# Mutating a minibinder against a BON domain-containing protein

The target is a BON domain-containing protein from Flavihumibacter solisilvae.

Target sequence: MGLIVALSACKPKDADIEKSIAGAISAYPGVSVTVNDGTATLTGEVADESTRSAVETAAKSVKGVKSVNNQLTVPPPPPPPVTINPDATLQQSVSTIITDMKLSKVNAAVSDGVITLTGEIKKAELPGLIQKLNEIKPKKIENKLVIK

Starting minibinder: SGVNTFIDIFYLYSDNPEEYSLKEMVDNLDGLAHKMSKDEKKELKEPIKKLIKKYKGKDSDELKKKFLDEMKKIVDKYLEKLRKEREEEEKNN

The two are predicted to dock like this:
């Protein structure tokens, strides 16, 4: 009764293939592998699509792997930072003040927190304009208005 | 800030002395000085109030020039004090 287990001369078991793949992909953090019936399933998150492809290729190169099911994910790129232009906010406030005071010949430009006033204004209105503009806390007010 | 408003209105008057009467200048600056915080500007508010009291109720071009010159001295002294304080902070940093 000679029993020869020829099956041991066949292909490695799924567990042996899994160990070999784990070694081949050890350079790639965050990647997990399971092997079932010769099919290697890759799970986890990698930095980019180039890395995702490289891990799949490494797994495919291991002896005994029949196929690779690549379930690795690549995170979406980070959204661009939201920028708030503080000069735009200040400009809107200045424009509202000028409109509310009905100063149709006054122009205002805002740069680096500095309000620059140009155009024409009546002398009676100028002190009130400066007072209102200081309430919105500009860095500086440059008065280039001509009194008419 | 009430100090910034006061200084800007003072510069408006100093740059346009012919457009405003002494009475207009004194009355408006008096109102702005009352709005200054007691804790915020003790060294500025008190000299300003003294000068305003001296010129309250007066209205001549000769006195206007004197008023503006005396107020300029008060404002310049205050701004020089702030400049020196900024320099000391930079030296210690």
């Amino acid at each position: 009764m000679g029993l020869i287990v020829a099956l041991s001369a066949c292909k490695p078991k799924d567990a042996d293939i899994e160990k070999s793949i784990a070694g081949a992909i050890s350079a790639y953090p965050g990647v997990s592998v399971t092997v079932n019936d010769g099919t290697a399933t890759l799970t986890g998150e990698v930095a980019d699509e180039s890395t995702r492809s490289a891990v799949e290729t490494a797994a495919k190169s291991v002896k005994g792997v029949k196929s690779v099911n690549n379930q690795l994910t690549v995170p979406p790129p980070p959204p661009p930072p939201v920028t708030i232009n503080p000069d735009a906010t200040l400009q809107q406030s200045v424009s509202t003040i000028i409109t509310d005071m009905k100063l149709s010949k006054v122009n205002a430009a805002v740069s680096d927190g500095v309000i620059t006033l140009t155009g024409e204004i009546k002398k009676a209105e100028l002190p009130g304009l400066i007072q209102k503009l200081n309430e919105i806390k500009p860095k500086k007010i440059e008065n280039k208005l001509v009194i008419k | 800030s009430g100090v910034n408003t006061f200084i800007d209105i003072f510069y408006l008057y100093s740059d346009n002395p012919e457009e405003y009467s002494l009475k207009e200048m004194v009355d408006n600056l008096d109102g702005l000085a009352h709005k200054m915080s007691k804790d915020e500007k003790k060294e500025l508010k008190e000299p300003i109030k003294k000068l305003i009291k001296k010129y309250k109720g007066k209205d001549s071009d000769e006195l206007k020039k004197k008023f503006l010159d005396e107020m300029k001295k008060i404002v310049d002294k205050y701004l020089e004090k702030l400049r020196k304080e900024r320099e000391e902070e930079e030296k210690n940093n």

All structures here are computed, as is every judgement of whether a mutation helps, harms or preserves binding; nothing is measured.

## I9L

Predicted binding deteriorates after I9L. In the parent, meaning the best design so far, I9 sits on the binder's first helix and lies against the target's P127, I130 and Q131. Leucine reaches only P127. The two side chains are isomers, so the likely issue is shape: moving the branch away from the backbone seems to spoil the fit to the target helix. I9 stays.

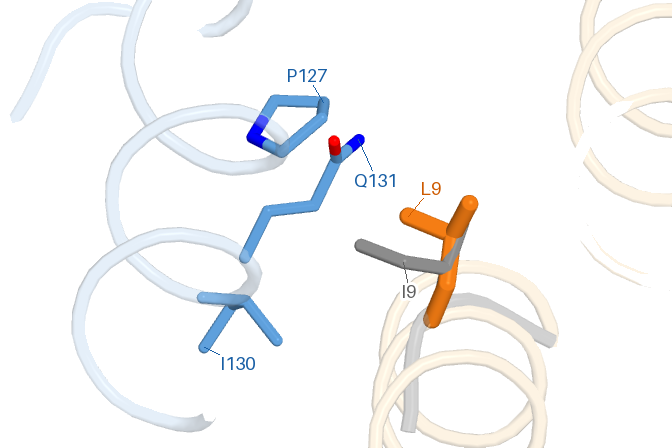
I9L beside P127, I130 and Q131, with the old side chain gray, the new one orange and target residues blue. Each close-up shows one of several predicted models, with close polar atoms joined by dashes; a bond that most other predictions lack is treated as absent in the text.

## Y11K

With Y11K in place, the binder is predicted to outbind the parent. Neither tyrosine nor lysine at this first-helix position makes a lasting contact with the target, so the contacts do not explain the gain. Lysine may simply suit the helix or its surroundings better. This variant becomes the parent.

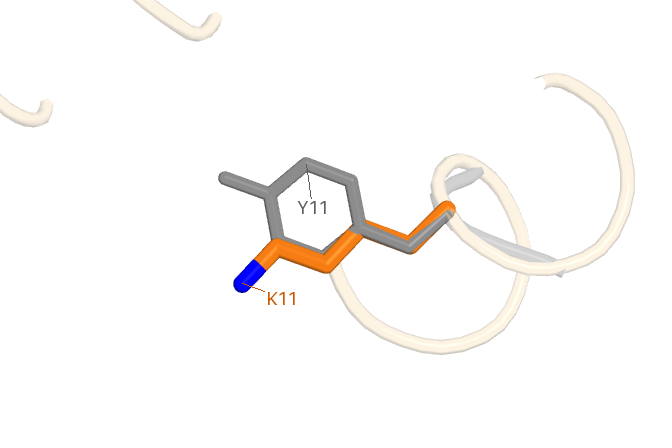
Y11K, with no target residue close enough to be drawn.

## I9L on the K11 background

Following I9L in the new parent, the modelled complex is less stable. Leucine again keeps the target's P127 and gives up I130 and Q131. A hydrogen bond that this parent makes from N28, on its second helix, to the target's Q131 also disappears. The repeated result strengthens the case for isoleucine, which is retained.

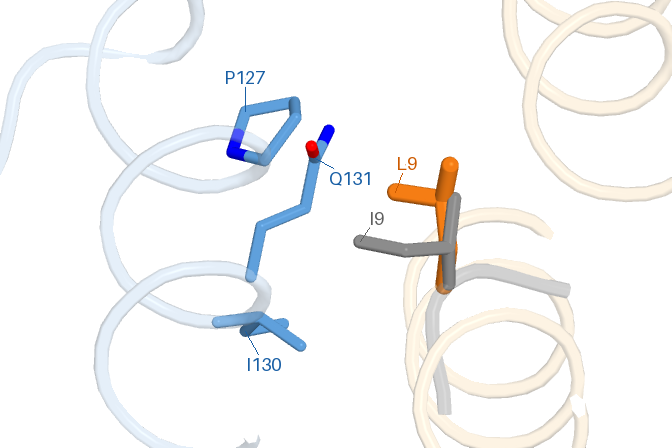
I9L near the target's P127, I130 and Q131.

## E19Y and N28H

With E19Y and N28H included, the binder is expected to outperform the parent. Position 19, in the loop after the first helix, keeps its backbone hydrogen bond to the target's K123 and its contact with I147. The tyrosine now also rests against K123, whose long aliphatic stem is a good partner for a ring. H28 preserves the hydrogen bond to Q131 and adds contact with the target's P127.

Elsewhere, the binder's Y13 gains P127, while its L12 loses I130 and its L32 loses Q131. Either mutation could account for the improvement, and both are carried forward.

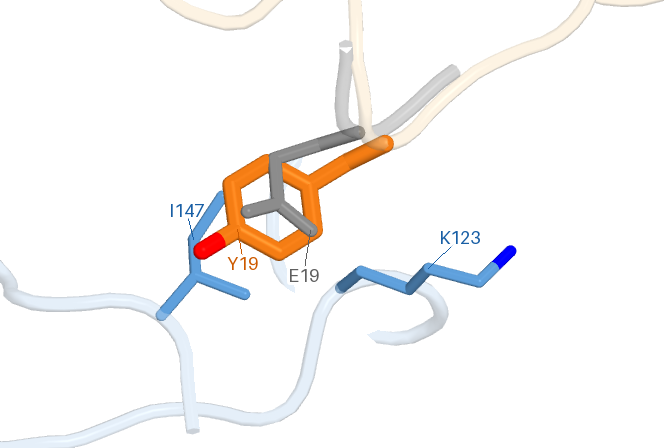
E19Y with the target's K123 and I147.

## I9R and Y19K

The variant carrying I9R and Y19K has far weaker predicted binding than the parent, and it cannot be placed reliably on the target. Arginine brings a charge to the largely nonpolar patch that I9 covers around the target's P127 and I130. Lysine replaces the ring beside the target's K123 with a like charge. Either could be disruptive, and both are dropped.

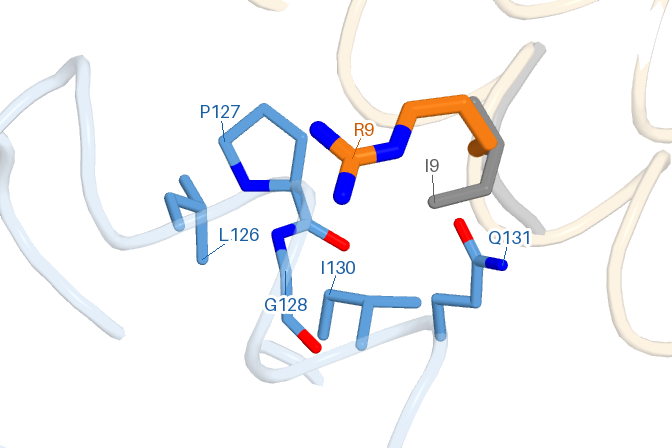
I9R laid onto the parent's pose, near the target's L126, P127, G128, I130 and Q131.

## N4Q and T5Y

Together, N4Q and T5Y appear to compromise predicted binding severely, leaving no dependable model of the complex. Both lie early in the first helix, where N4 only grazes the target's N134 and T5 sits against Q131 and N134. I suspect that tyrosine is too bulky for the threonine's place, though the pair does not isolate it. The parent stands.

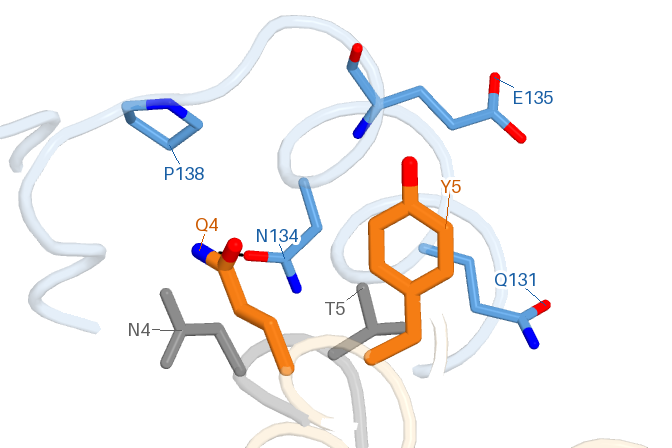
T5Y and N4Q near the target's Q131, N134, E135 and P138.

## Y20F and H28V

Computed binding deteriorates sharply after Y20F and H28V, and the binder's position becomes uncertain. The parent's loop residue Y20 lies against the target's K123 and P127 and hydrogen bonds to the K123 backbone. Phenylalanine keeps the ring but lacks the hydroxyl, while valine cannot reproduce the hydrogen bond from H28 to the target's Q131. The two losses cannot be separated, and neither mutation is kept.

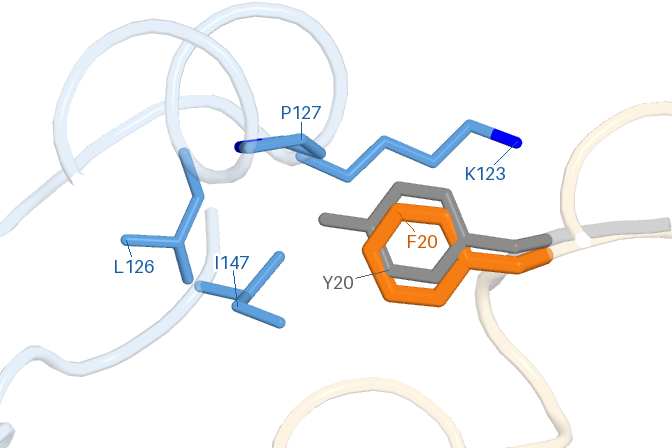
Y20F among the target's K123, L126, P127 and I147.

## Y20Q

With Y20Q alone, the binder is predicted to fall far short of the parent, and no convincing bound arrangement emerges. Glutamine can donate a hydrogen bond, but it is shorter and more flexible than tyrosine and has no broad face to lay against the target's K123 and P127. Polarity alone seems insufficient here, so Y20 remains.

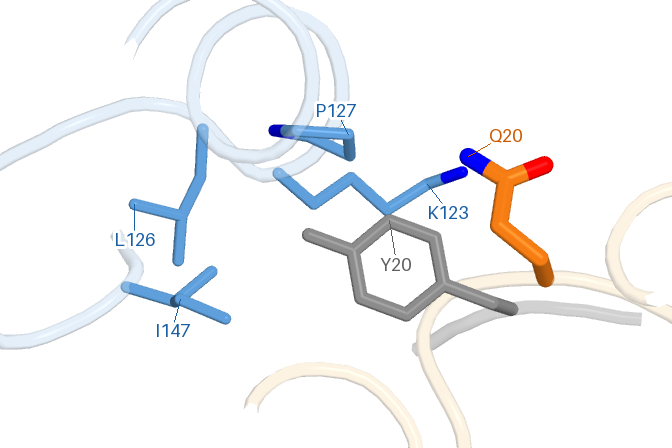
Y20Q overlaid on the parent's pose, with the target's K123, L126, P127 and I147.

## Y20I and H28S

Following Y20I and H28S, the predicted complex is much less stable and its geometry is unresolved. Isoleucine is hydrophobic but offers neither tyrosine's ring nor its hydroxyl to the target's K123. Serine is probably too short to span the target's P127 and Q131 as H28 does. Their separate effects are unknown, and both are discarded.

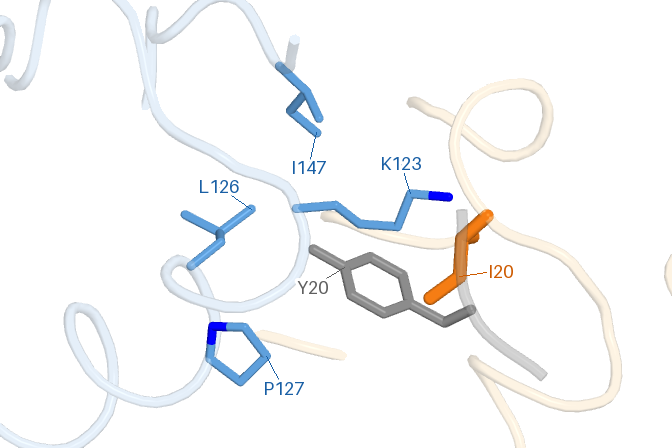
Y20I next to the target's K123, L126, P127 and I147.

## N16M and E24W

As long as it carries N16M and E24W, the binder is expected to trail the parent badly, with no trustworthy docking. N16, in the loop, contacts the target's I147, and E24, on the second helix, just brushes the target's K123. Methionine might alter the loop's shape, or tryptophan might crowd the interface and remove a favorable charge near the lysine. Neither is adopted.

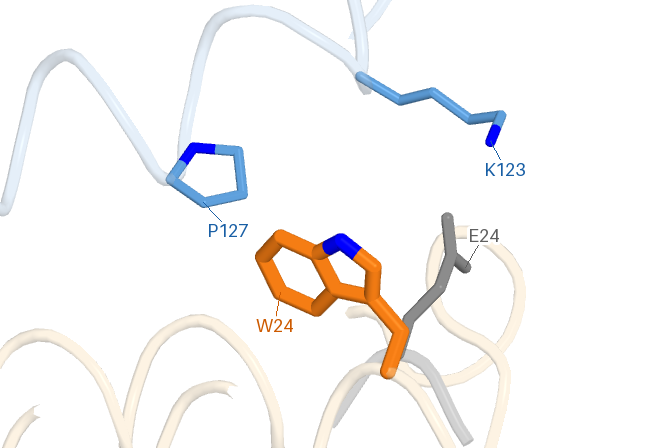
E24W laid onto the parent's pose, beside the target's K123 and P127.

## N16Y and Y20R

For the N16Y and Y20R variant, modelled binding is far weaker than the parent's, and the binder finds no well-defined position. Tyrosine adds bulk where N16 meets the target's I147, and arginine trades the Y20 ring for a positive charge next to the target's K123. Since Y20Q is damaging by itself, position 20 could suffice to explain this, leaving the effect of N16Y open. The parent is unchanged.

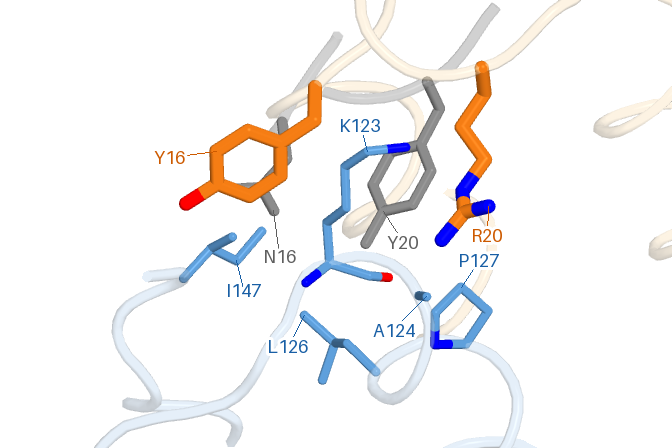
Y20R and N16Y overlaid on the parent's pose, near the target's K123, A124, L126, P127 and I147.

## N4L and Y19I

In the predictions, N4L with Y19I appears to compromise binding heavily, although the contacts change little. L4 skims the target's N134 just as asparagine does, and I19 keeps the backbone hydrogen bond to K123 and still touches K123 and I147. The binder's N16 loses I147, while its L32 regains Q131. These shifts do not explain so large a drop, and both mutations are set aside.

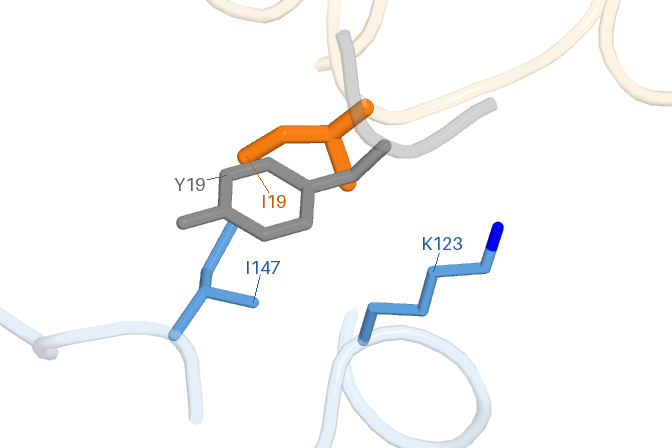
Y19I with the target's K123 and I147.

## L12M and Y20W

Predicted binding remains comparable after L12M and Y20W. On the first helix, M12 keeps leucine's contacts with the target's L126 and P127 and extends to I130. W20 loses the hydrogen bond to the K123 backbone but covers K123, P127 and now I147. The binder's Y13 and H28 both lose P127.

That hydrogen bond is thus dispensable in this combination, perhaps because the larger ring or the methionine compensates. With no clear gain, the parent is kept.

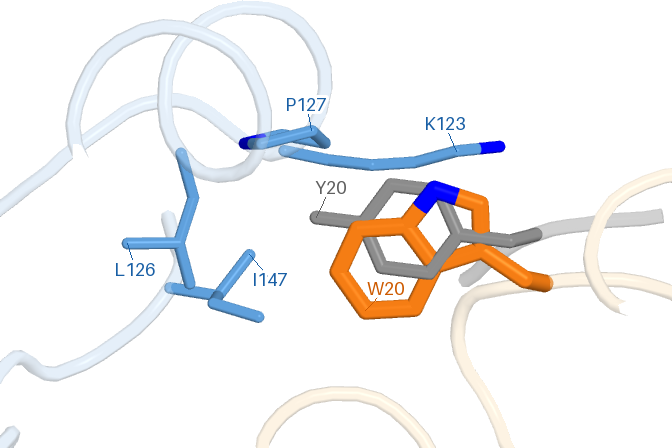
Y20W among the target's K123, L126, P127 and I147.

## L12V

With L12V in place, the binder is predicted to outbind the parent. Leucine touches the target's L126 and P127, whereas valine touches L126 and I130, which lie a helical turn apart. The compact, branched side chain plausibly nests better between these hydrophobic residues, so shortening it changes the fit more than it reduces the contact. This variant becomes the parent, and in it the binder's Y20 also reaches the target's I147.

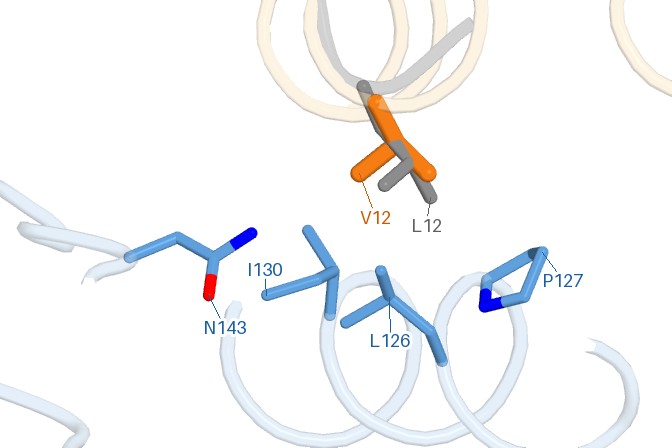
L12V near the target's L126, P127, I130 and N143.

## Y20H

Following Y20H, the computed complex is far less stable, and the binding mode is no longer clear. Histidine is aromatic and can hydrogen bond, but its ring is smaller and more polar. It probably cannot cover the target's K123, P127 and I147 or reach the K123 backbone as tyrosine does. Y20 is retained.

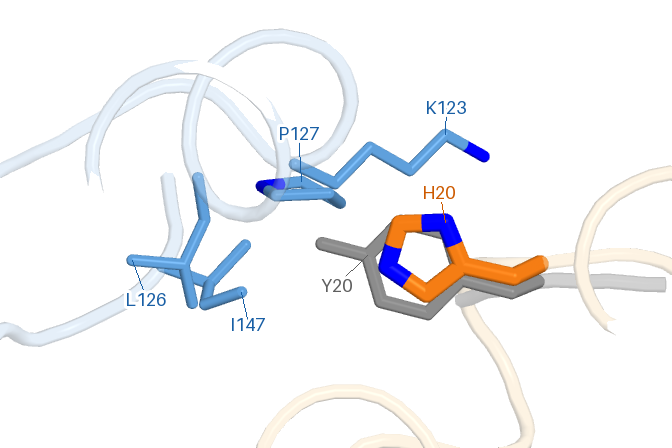
Y20H beside the target's K123, L126, P127 and I147.

## V12K

With V12K included, the binder is expected to do much worse than the parent, and the model cannot settle on a placement. V12 faces the target's L126 and I130, which offer nothing to pair with a charged amine. Since the long but nonpolar methionine is tolerated alongside W20, charge is a likelier cause than length. Valine stays.

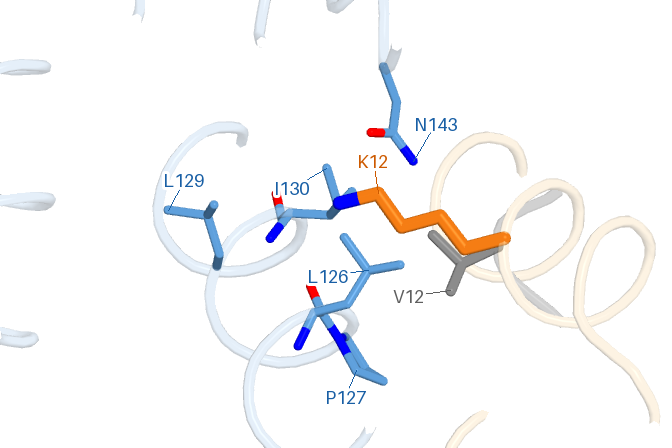
V12K laid onto the parent's pose, with the target's L126, P127, L129, I130 and N143.

## V12A

The V12A variant has weaker predicted binding than the parent, though it still docks. Alanine keeps the target's L126 but no longer reaches I130, and the binder's I9 loses P127. A lone methyl group seems to underfill the site, so the benefit of shrinking this side chain stops at valine, which is kept.

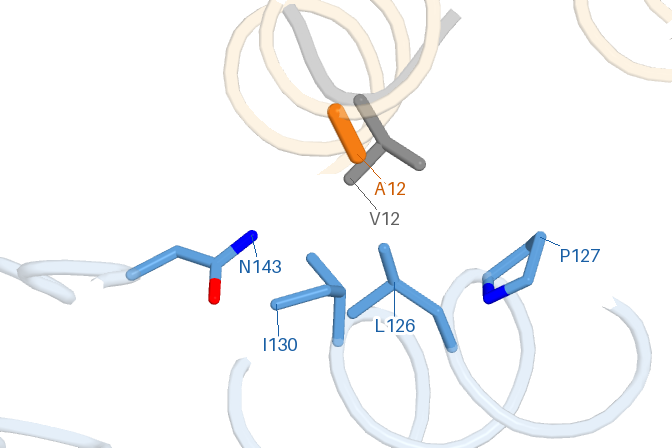
V12A near the target's L126, P127, I130 and N143.

## Y20L

Y20L appears to cut predicted binding drastically, and no credible complex is obtained. Leucine is nonpolar, but it lacks both the flat surface that tyrosine spreads over the target's K123, P127 and I147 and the hydroxyl for the K123 backbone. Hydrophobicity alone seems no more adequate than polarity alone, and the parent stands.

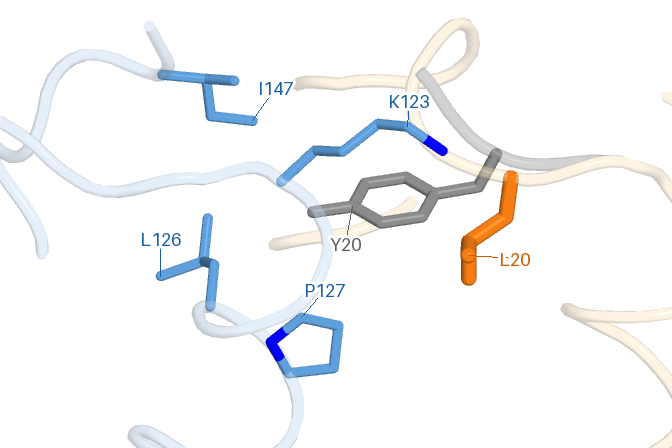
Y20L overlaid on the parent's pose, among the target's K123, L126, P127 and I147.

## The resulting design

The best design carries Y11K, L12V, E19Y and N28H. Its predicted binding is far better than that of the starting design, and its interface is modelled with confidence.

Final sequence: SGVNTFIDIFKVYSDNPEYYSLKEMVDHLDGLAHKMSKDEKKELKEPIKKLIKKYKGKDSDELKKKFLDEMKKIVDKYLEKLRKEREEEEKNN

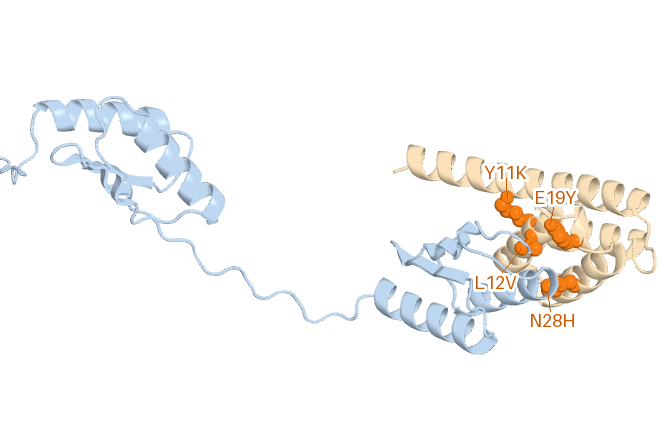
The final complex, with the target pale blue, the binder pale orange and side chains that differ from the start as orange spheres.

## What the target wants from a binder

The predictions favor closely fitted nonpolar side chains against the target's helical stretch from L126 to Q131. On the binder, that means isoleucine rather than leucine at 9 and valine at 12, where leucine does less well, alanine seems too small and lysine is very poorly tolerated. Y13 adds contact with the target's P127. Toward the target's N134, the binder's T5 makes contact and D8 supplies a hydrogen bond.

Around the target's K123 and I147, the models favor a large aromatic residue at binder position 20. Tyrosine is the best supported, tryptophan holds level when paired with M12, and glutamine, histidine and leucine each cause a large predicted loss. The binder's Y19, against K123 and I147, and H28, spanning P127 and Q131, are favored as a pair, with N16 adding contact to I147. Away from the target, lysine is preferred to tyrosine at 11.

Variants that put a positive charge at 9, 19 or 20, add bulk at 5, 16 or 24, or shorten the side chain at 28 also fare badly in the predictions. Those mutations all come in pairs, so they call for caution without establishing a rule for any one position.